The site on this alphaproteobacterial polynucleotide kinase posed a problem of mixed chemistry. Its helices and adjoining loop set greasy valine, leucine and phenylalanine side chains among charged residues and exposed backbone. A binder had to cover the nonpolar patches without leaving the polar groups cut off from water and short of partners.

Target sequence: MSRDKDKSKSGWIGVDLDGTLAYYDKWRGIEHVGDPIKLMCDRVRGWLTEGKEVKIFTARVTKPKNTIRDGGAQIRAVKAPIEAFCVKEFGVVLEITNVKDFQLIELWDDRAVQVARNTGKKEIWNAWDEGYEKALKDY

Starting nanobody (VHH): QVQLQESGGGLVQPGGSLRLSCAASGSDSPFIGIGWYRQPPGKQREWVATILANGKTQYADSVKGRFAISRDNAKNTVYLQMNDLKPEDTAVYYCNARFPFGESWGQGTQVTVSS

Predicted structure:
Amino acid sequence: MSRDKDKSKSGWIGVDLDGTLAYYDKWRGIEHVGDPIKLMCDRVRGWLTEGKEVKIFTARVTKPKNTIRDGGAQIRAVKAPIEAFCVKEFGVVLEITNVKDFQLIELWDDRAVQVARNTGKKEIWNAWDEGYEKALKDY
Amino acid sequence: QVQLQESGGGLVQPGGSLRLSCAASGSDSPFIGIGWYRQPPGKQREWVATILANGKTQYADSVKGRFAISRDNAKNTVYLQMNDLKPEDTAVYYCNARFPFGESWGQGTQVTVSS
Repeated sequence: MSRDKDKSKSGWIGVDLDGTLAYYDKWRGIEHVGDPIKLMCDRVRGWLTEGKEVKIFTARVTKPKNTIRDGGAQIRAVKAPIEAFCVKEFGVVLEITNVKDFQLIELWDDRAVQVARNTGKKEIWNAWDEGYEKALKDY
Repeated sequence: QVQLQESGGGLVQPGGSLRLSCAASGSDSPFIGIGWYRQPPGKQREWVATILANGKTQYADSVKGRFAISRDNAKNTVYLQMNDLKPEDTAVYYCNARFPFGESWGQGTQVTVSS
């Protein structure tokens, strides 16, 4: 049974930047965002045309602890190159966050390990699902 | 092919209001966002406002609270309501539609804010 009578477009998809949307081999400073990864950027483009809410989910916007400086200026400097990347690739600004909230539907991240719900097992341990997908591709 | 046509520009006194319209015609293509850019005299074109496919809106800081973007899906038209206009808002305003693999631009409409 649905938990929400009006489920269309509820929640957001989180997408990591470095290594997921943009090529990443090492930290090169806040001004640098790598080249776009076409497959992932195309997914985001599709989601945006479907009206889905997409957010950049990145550690880059973690606030420095106990700074006296204007924290807003520091966060703006971190966000600016990411926003430029989004405008270049998608033509729109995407919200940038490092906060996981109850509206998160799914997370796309090169460092994530999917856990099968309520088991503690890695999803990739499900050899049946992997074999089924391989059979469909070969068919 | 999507074609965009702007209208509603003109001469207005400081503090006045204008509503720009952007009518879309042609093929029914899924879009990422539809919005407005402006090019002030002697300056580069700058982003103003966007409405996303899901209806959410985005604004440049310089217009936030004064401009409102909206879309009438039945008329396939996007509007920019511009209030409390200032001389700095003087520019050619362009409608832009962004698609997964391209974009469309209108021809532009002149807005002049002068006493």

Residues were numbered sequentially along each chain, not by an antibody scheme. Every structure and outcome came from computational prediction, and none was confirmed by experiment.

## Design 1: position 52

The binder's leucine 52, which lay in CDR2 against target Val92, was mutated to valine. Predicted binding was enhanced, and this became the best design so far.

Val52 kept the Val92 contact. In the binder's framework, Tyr37 now reached target Val87, and Trp47 reached target Val87 and Val93. Binder Asn54 let go of target Gly51, and binder Pro100 lost its backbone hydrogen bond to target Arg45. The shorter side chain may have let the framework settle closer.

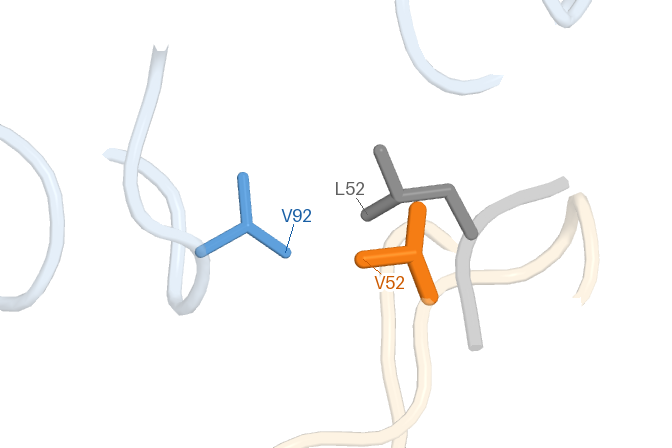
Leucine 52 to valine beside target Val92, with the old side chain gray, the new one orange and the target blue. Dashes in these pictures mark polar contacts in a single prediction; the discussion ignores those that don't recur across predictions.

## Design 2: positions 30 and 98

Two binder mutations came together, proline 30 to leucine in CDR1 and arginine 98 to isoleucine in CDR3. Pro30 had touched target Thr49, while Arg98 had hydrogen-bonded to the backbone of target Lys88 and Glu89 and rested on Phe90 and Gly91. Compared with the best design so far, the pair produced far looser predicted binding and was dropped.

No reliable arrangement of the complex emerged. Isoleucine could not replace arginine's hydrogen bonds, a plausible cause, although the two mutations were not separated.

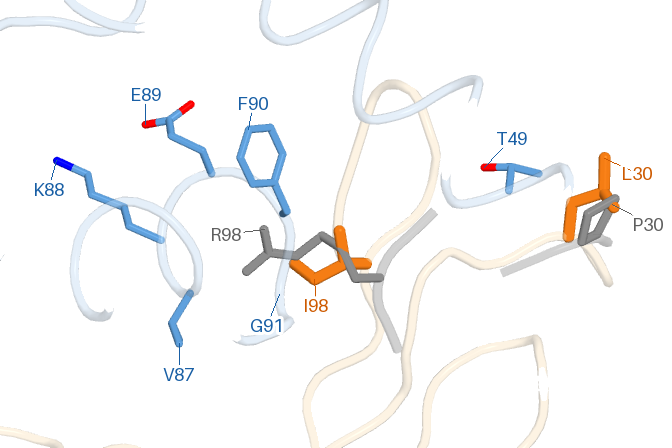
Arginine 98 to isoleucine and proline 30 to leucine, with target Thr49 and Val87 through Gly91.

## Design 3: positions 52 and 101

This design changed the binder's valine 52 to asparagine and phenylalanine 101, in CDR3, to tyrosine. They had contacted target Val92 and Asp42, respectively. There was reason to expect much weaker binding, and neither mutation was kept.

The binder could not be placed with confidence. A polar amide may have been a poor partner for Val92, but the tyrosine could also have contributed.

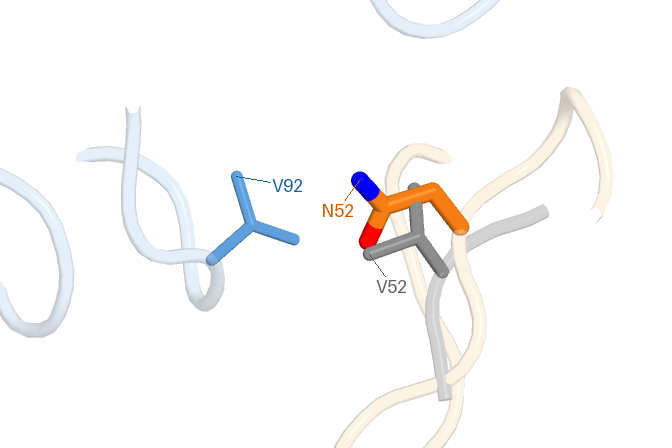
Valine 52 to asparagine beside target Val92.

## Design 4: position 98

The binder's arginine 98, which bonded to the target backbone at Lys88 and Glu89, was mutated to glutamate. The prediction left the best design so far as much the better binder.

The variant's position on the target was uncertain. Glutamate could not donate hydrogen bonds to backbone carbonyls, and its negative charge was probably unwelcome near target Glu89.

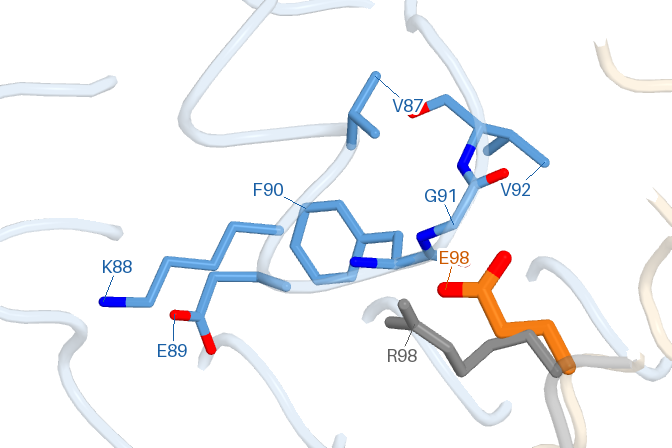
Arginine 98 to glutamate, laid onto the earlier design's pose, with target Val87 through Val92.

## Design 5: position 101

Phenylalanine 101 to tyrosine was next made alone, at the binder's contact with target Asp42. With it present, the binder's hold was predicted to loosen, so phenylalanine stayed.

Tyr101 still lay against Asp42, but binder Tyr37 lost target Val87. Accommodating the hydroxyl may have shifted the binder. The milder loss here suggested that Asn52 had added to the damage in design 3.

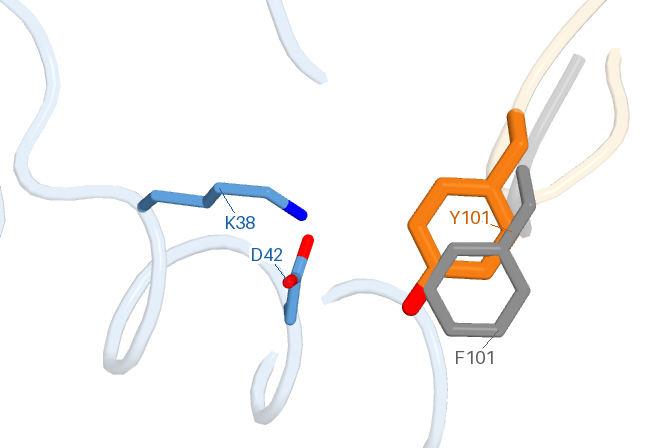
Phenylalanine 101 to tyrosine near target Lys38 and Asp42.

## Design 6: positions 50 and 101

Here the binder mutations threonine 50 to aspartate and phenylalanine 101 to aspartate were examined. Thr50, in CDR2, had hydrogen-bonded to the backbone of target Gly91, and Phe101 had leaned on target Asp42. Computed binding was greatly diminished, and both were discarded.

No trustworthy contacts could be read. One new carboxylate would have faced backbone and the other an acid, so either might have been repelled.

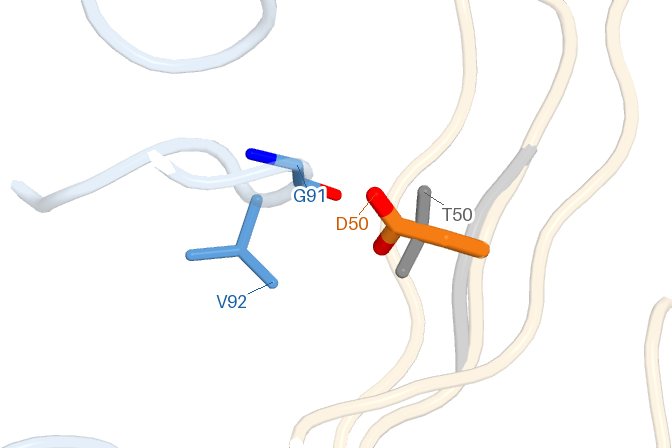
Threonine 50 to aspartate, overlaid on the earlier design's pose, with target Gly91 and Val92.

## Design 7: position 58

The binder's glutamine 58, in CDR2, was mutated to phenylalanine. It had lain across target Val92 and Val93 and hydrogen-bonded to the Val93 backbone. Against the best design so far, the mutation produced far looser modelled binding and was set aside.

The complex had no dependable geometry. A ring might have suited the valines, but it was bulkier and gave up a hydrogen bond that probably mattered more.

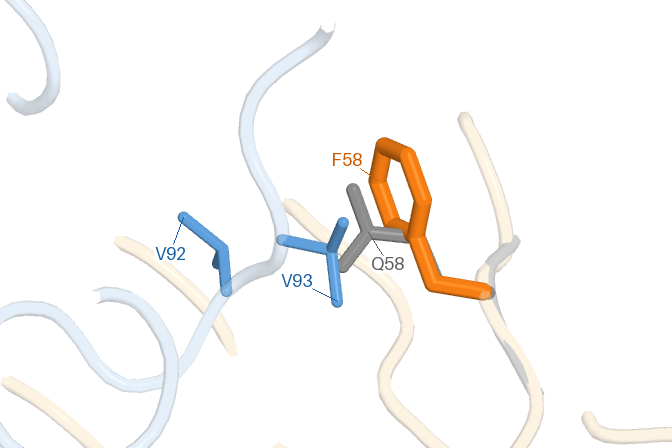
Glutamine 58 to phenylalanine, placed on the earlier design's pose, with target Val92 and Val93.

## Design 8: positions 58 and 100

Glutamine 58 to arginine was paired with proline 100 to phenylalanine in the binder. Gln58 had held target Val92 and Val93, and Pro100, in CDR3, had touched target Thr49. Much weaker binding was expected, and the pair was not carried forward.

The binding mode was unresolved. Arginine may have been too long to reproduce glutamine's bond, or the new ring may have crowded the target helix.

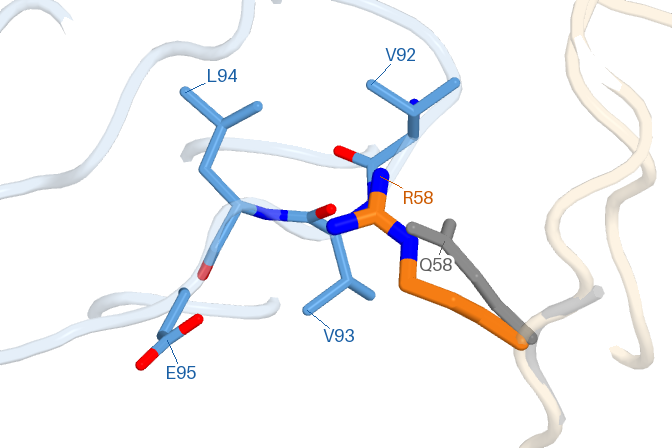
Glutamine 58 to arginine with target Val92 through Glu95.

## Design 9: position 100

The binder's proline 100, resting on target Thr49, was mutated to valine. The variant was predicted to outperform the best design so far and replaced it, carrying both Val52 and Val100.

Val100 contacted target Arg45 as well as Thr49, and binder Ile32 also gained Thr49. A small branched side chain likely fitted well between threonine's methyl group and arginine's hydrocarbon stem.

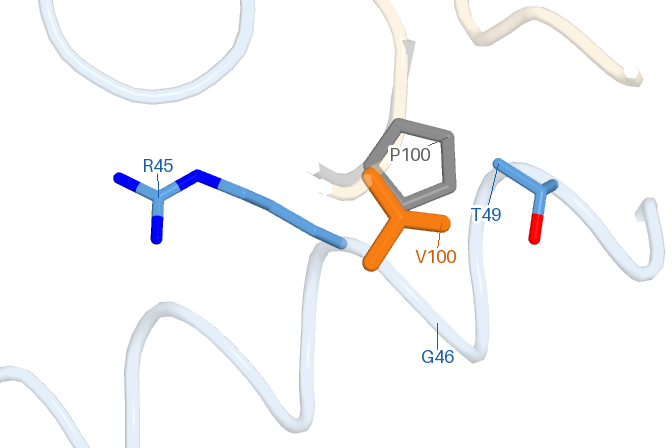
Proline 100 to valine with target Arg45, Gly46 and Thr49.

## Design 10: position 33

The binder's glycine 33, a CDR1 residue that only grazed target Val92, was mutated to proline. With proline present, the computed hold loosened sharply, and glycine was retained.

No convincing placement was found. So slight an original contact did not explain the loss, but proline may have strained the backbone or filled space needed for close approach.

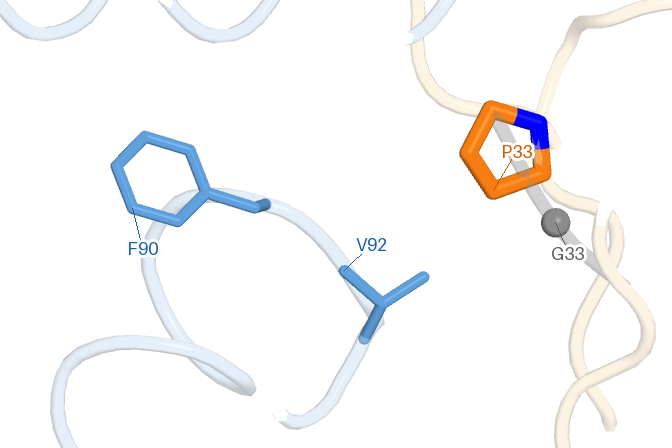
Glycine 33 to proline near target Phe90 and Val92.

## Design 11: position 30

Here proline 30 to alanine was examined, where the binder just brushed target Thr49. Predicted binding was essentially unaffected, and proline stayed.

Ala30 touched Thr49 just as lightly, suggesting a peripheral position where the proline ring contributed little.

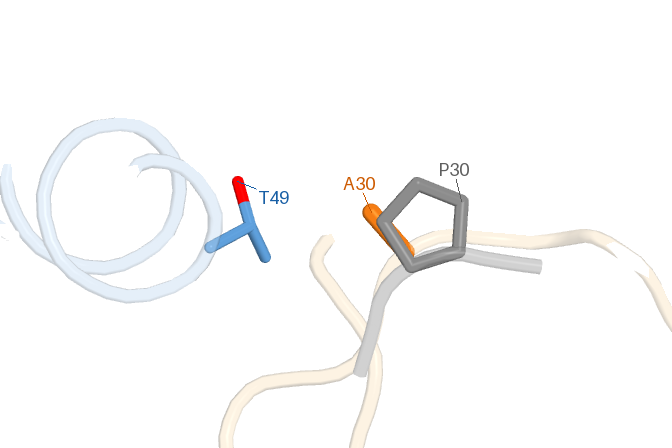
Proline 30 to alanine beside target Thr49.

## Design 12: position 98

The binder's arginine 98 was mutated to leucine. At this stage it had been bonding to the backbone of target Val87, Lys88 and Glu89 while covering Phe90 and Gly91. Relative to the best design so far, leucine produced far looser predicted binding and was rejected.

Leu98 kept only Phe90, and binder Ile32 lost target Val92. Nonpolar contact apparently could not replace arginine's hydrogen bonds to the end of the helix.

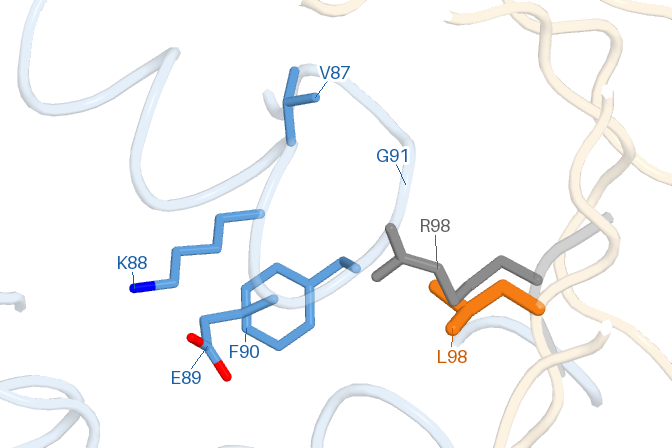
Arginine 98 to leucine with target Val87 through Gly91.

## Design 13: position 58

Glutamine 58 to serine shortened the binder side chain that spanned target Val92 and bonded to Val93. There was reason to expect far weaker binding, so glutamine remained.

The new contacts could not be established. Serine was polar but probably too short to reach the backbone or cover the valines. Together with design 7, this suggested a need for both reach and hydrogen bonding.

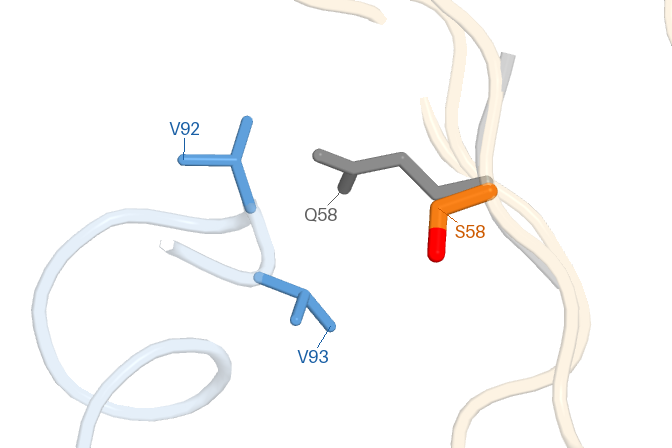
Glutamine 58 to serine, superposed on the earlier design's pose, with target Val92 and Val93.

## Design 14: positions 58 and 100

This design combined the binder mutations glutamine 58 to phenylalanine and valine 100 to tyrosine. Gln58 had engaged target Val92 and Val93, and Val100 had met target Arg45 and Thr49. The best design so far remained the better predicted binder by a wide margin.

The variant had no well-defined orientation. Phe58 had been costly alone and may have accounted for the loss, leaving the effect of Tyr100 unknown.

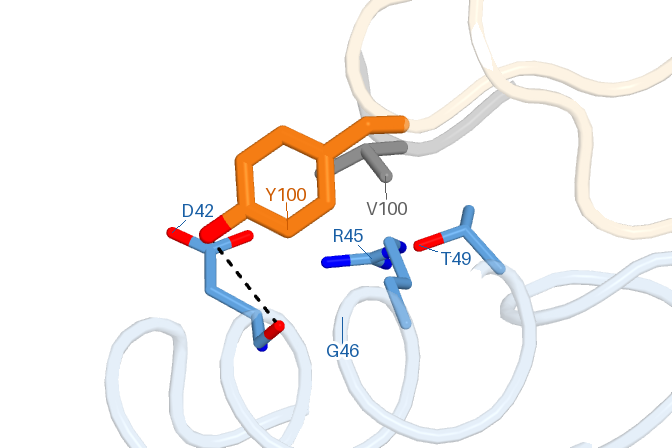
Valine 100 to tyrosine with target Asp42, Arg45, Gly46 and Thr49.

## Design 15: positions 28 and 31

In the binder's CDR1, aspartate 28 to threonine accompanied phenylalanine 31 to tyrosine. Asp28 had made no lasting contact, and Phe31 had only skimmed target Thr49. With both mutations present, the hold was predicted to tighten, and both were kept.

Thr28 still had no consistent partner, Tyr31 still skimmed Thr49, and binder Ile32 lost its Thr49 contact. These contacts did not explain the gain. A change in loop shape or charge was possible, but neither mutation could be credited alone.

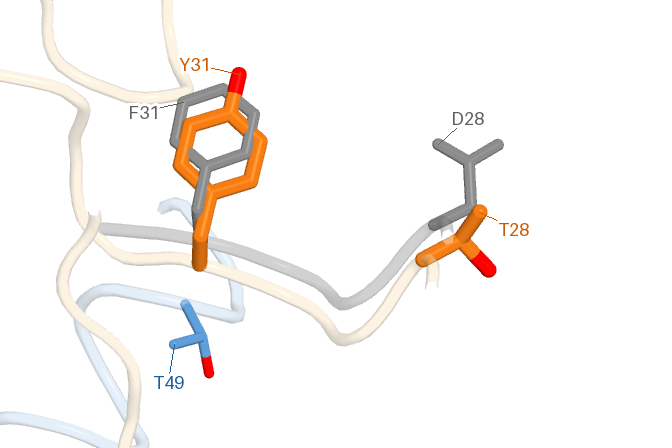
Phenylalanine 31 to tyrosine and aspartate 28 to threonine, with target Thr49.

## What the predictions favored

Design 15 was the best overall, carrying Thr28, Tyr31, Val52 and Val100. It was predicted to bind far better than the starting nanobody, with moderate confidence in the modelled interface.

Final sequence: QVQLQESGGGLVQPGGSLRLSCAASGSTSPYIGIGWYRQPPGKQREWVATIVANGKTQYADSVKGRFAISRDNAKNTVYLQMNDLKPEDTAVYYCNARFVFGESWGQGTQVTVSS

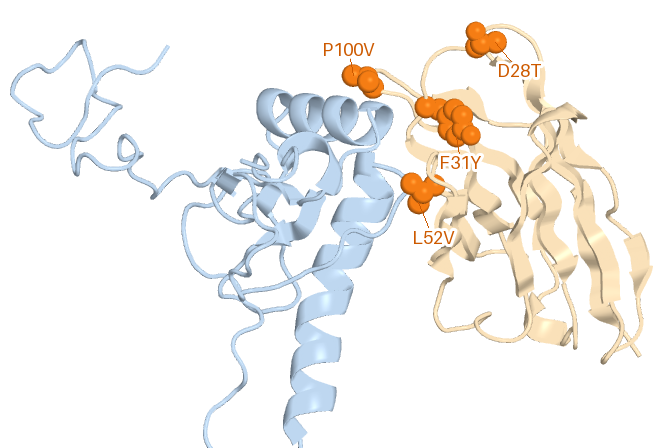
The whole final complex, with the target pale blue, the binder pale orange and the side chains that differ from the start as orange spheres.

The predictions favored hydrogen bonds to the target's exposed backbone, surrounded by nonpolar contact. Binder Arg98 supplied a long, positive donor at target Lys88, and binder Gln58 an amide that reached target Val93. Binder Thr50 bonded to target Gly91, though it was never varied alone.

Around these bonds, compact side chains were preferred, with binder Val52 on target Val92 and binder Val100 on target Arg45 and Thr49. The binder's Ile32, Tyr37 and Trp47 together covered target Leu48 and the nearby valines, and phenylalanine at binder position 101 fared better than tyrosine.

The predictions disfavored acidic or purely greasy residues at binder position 98, an aromatic or short side chain at 58, and proline at 33. Acids at 50 and 101, asparagine at 52 and large rings at 100 also looked risky, but that evidence came only from paired mutations.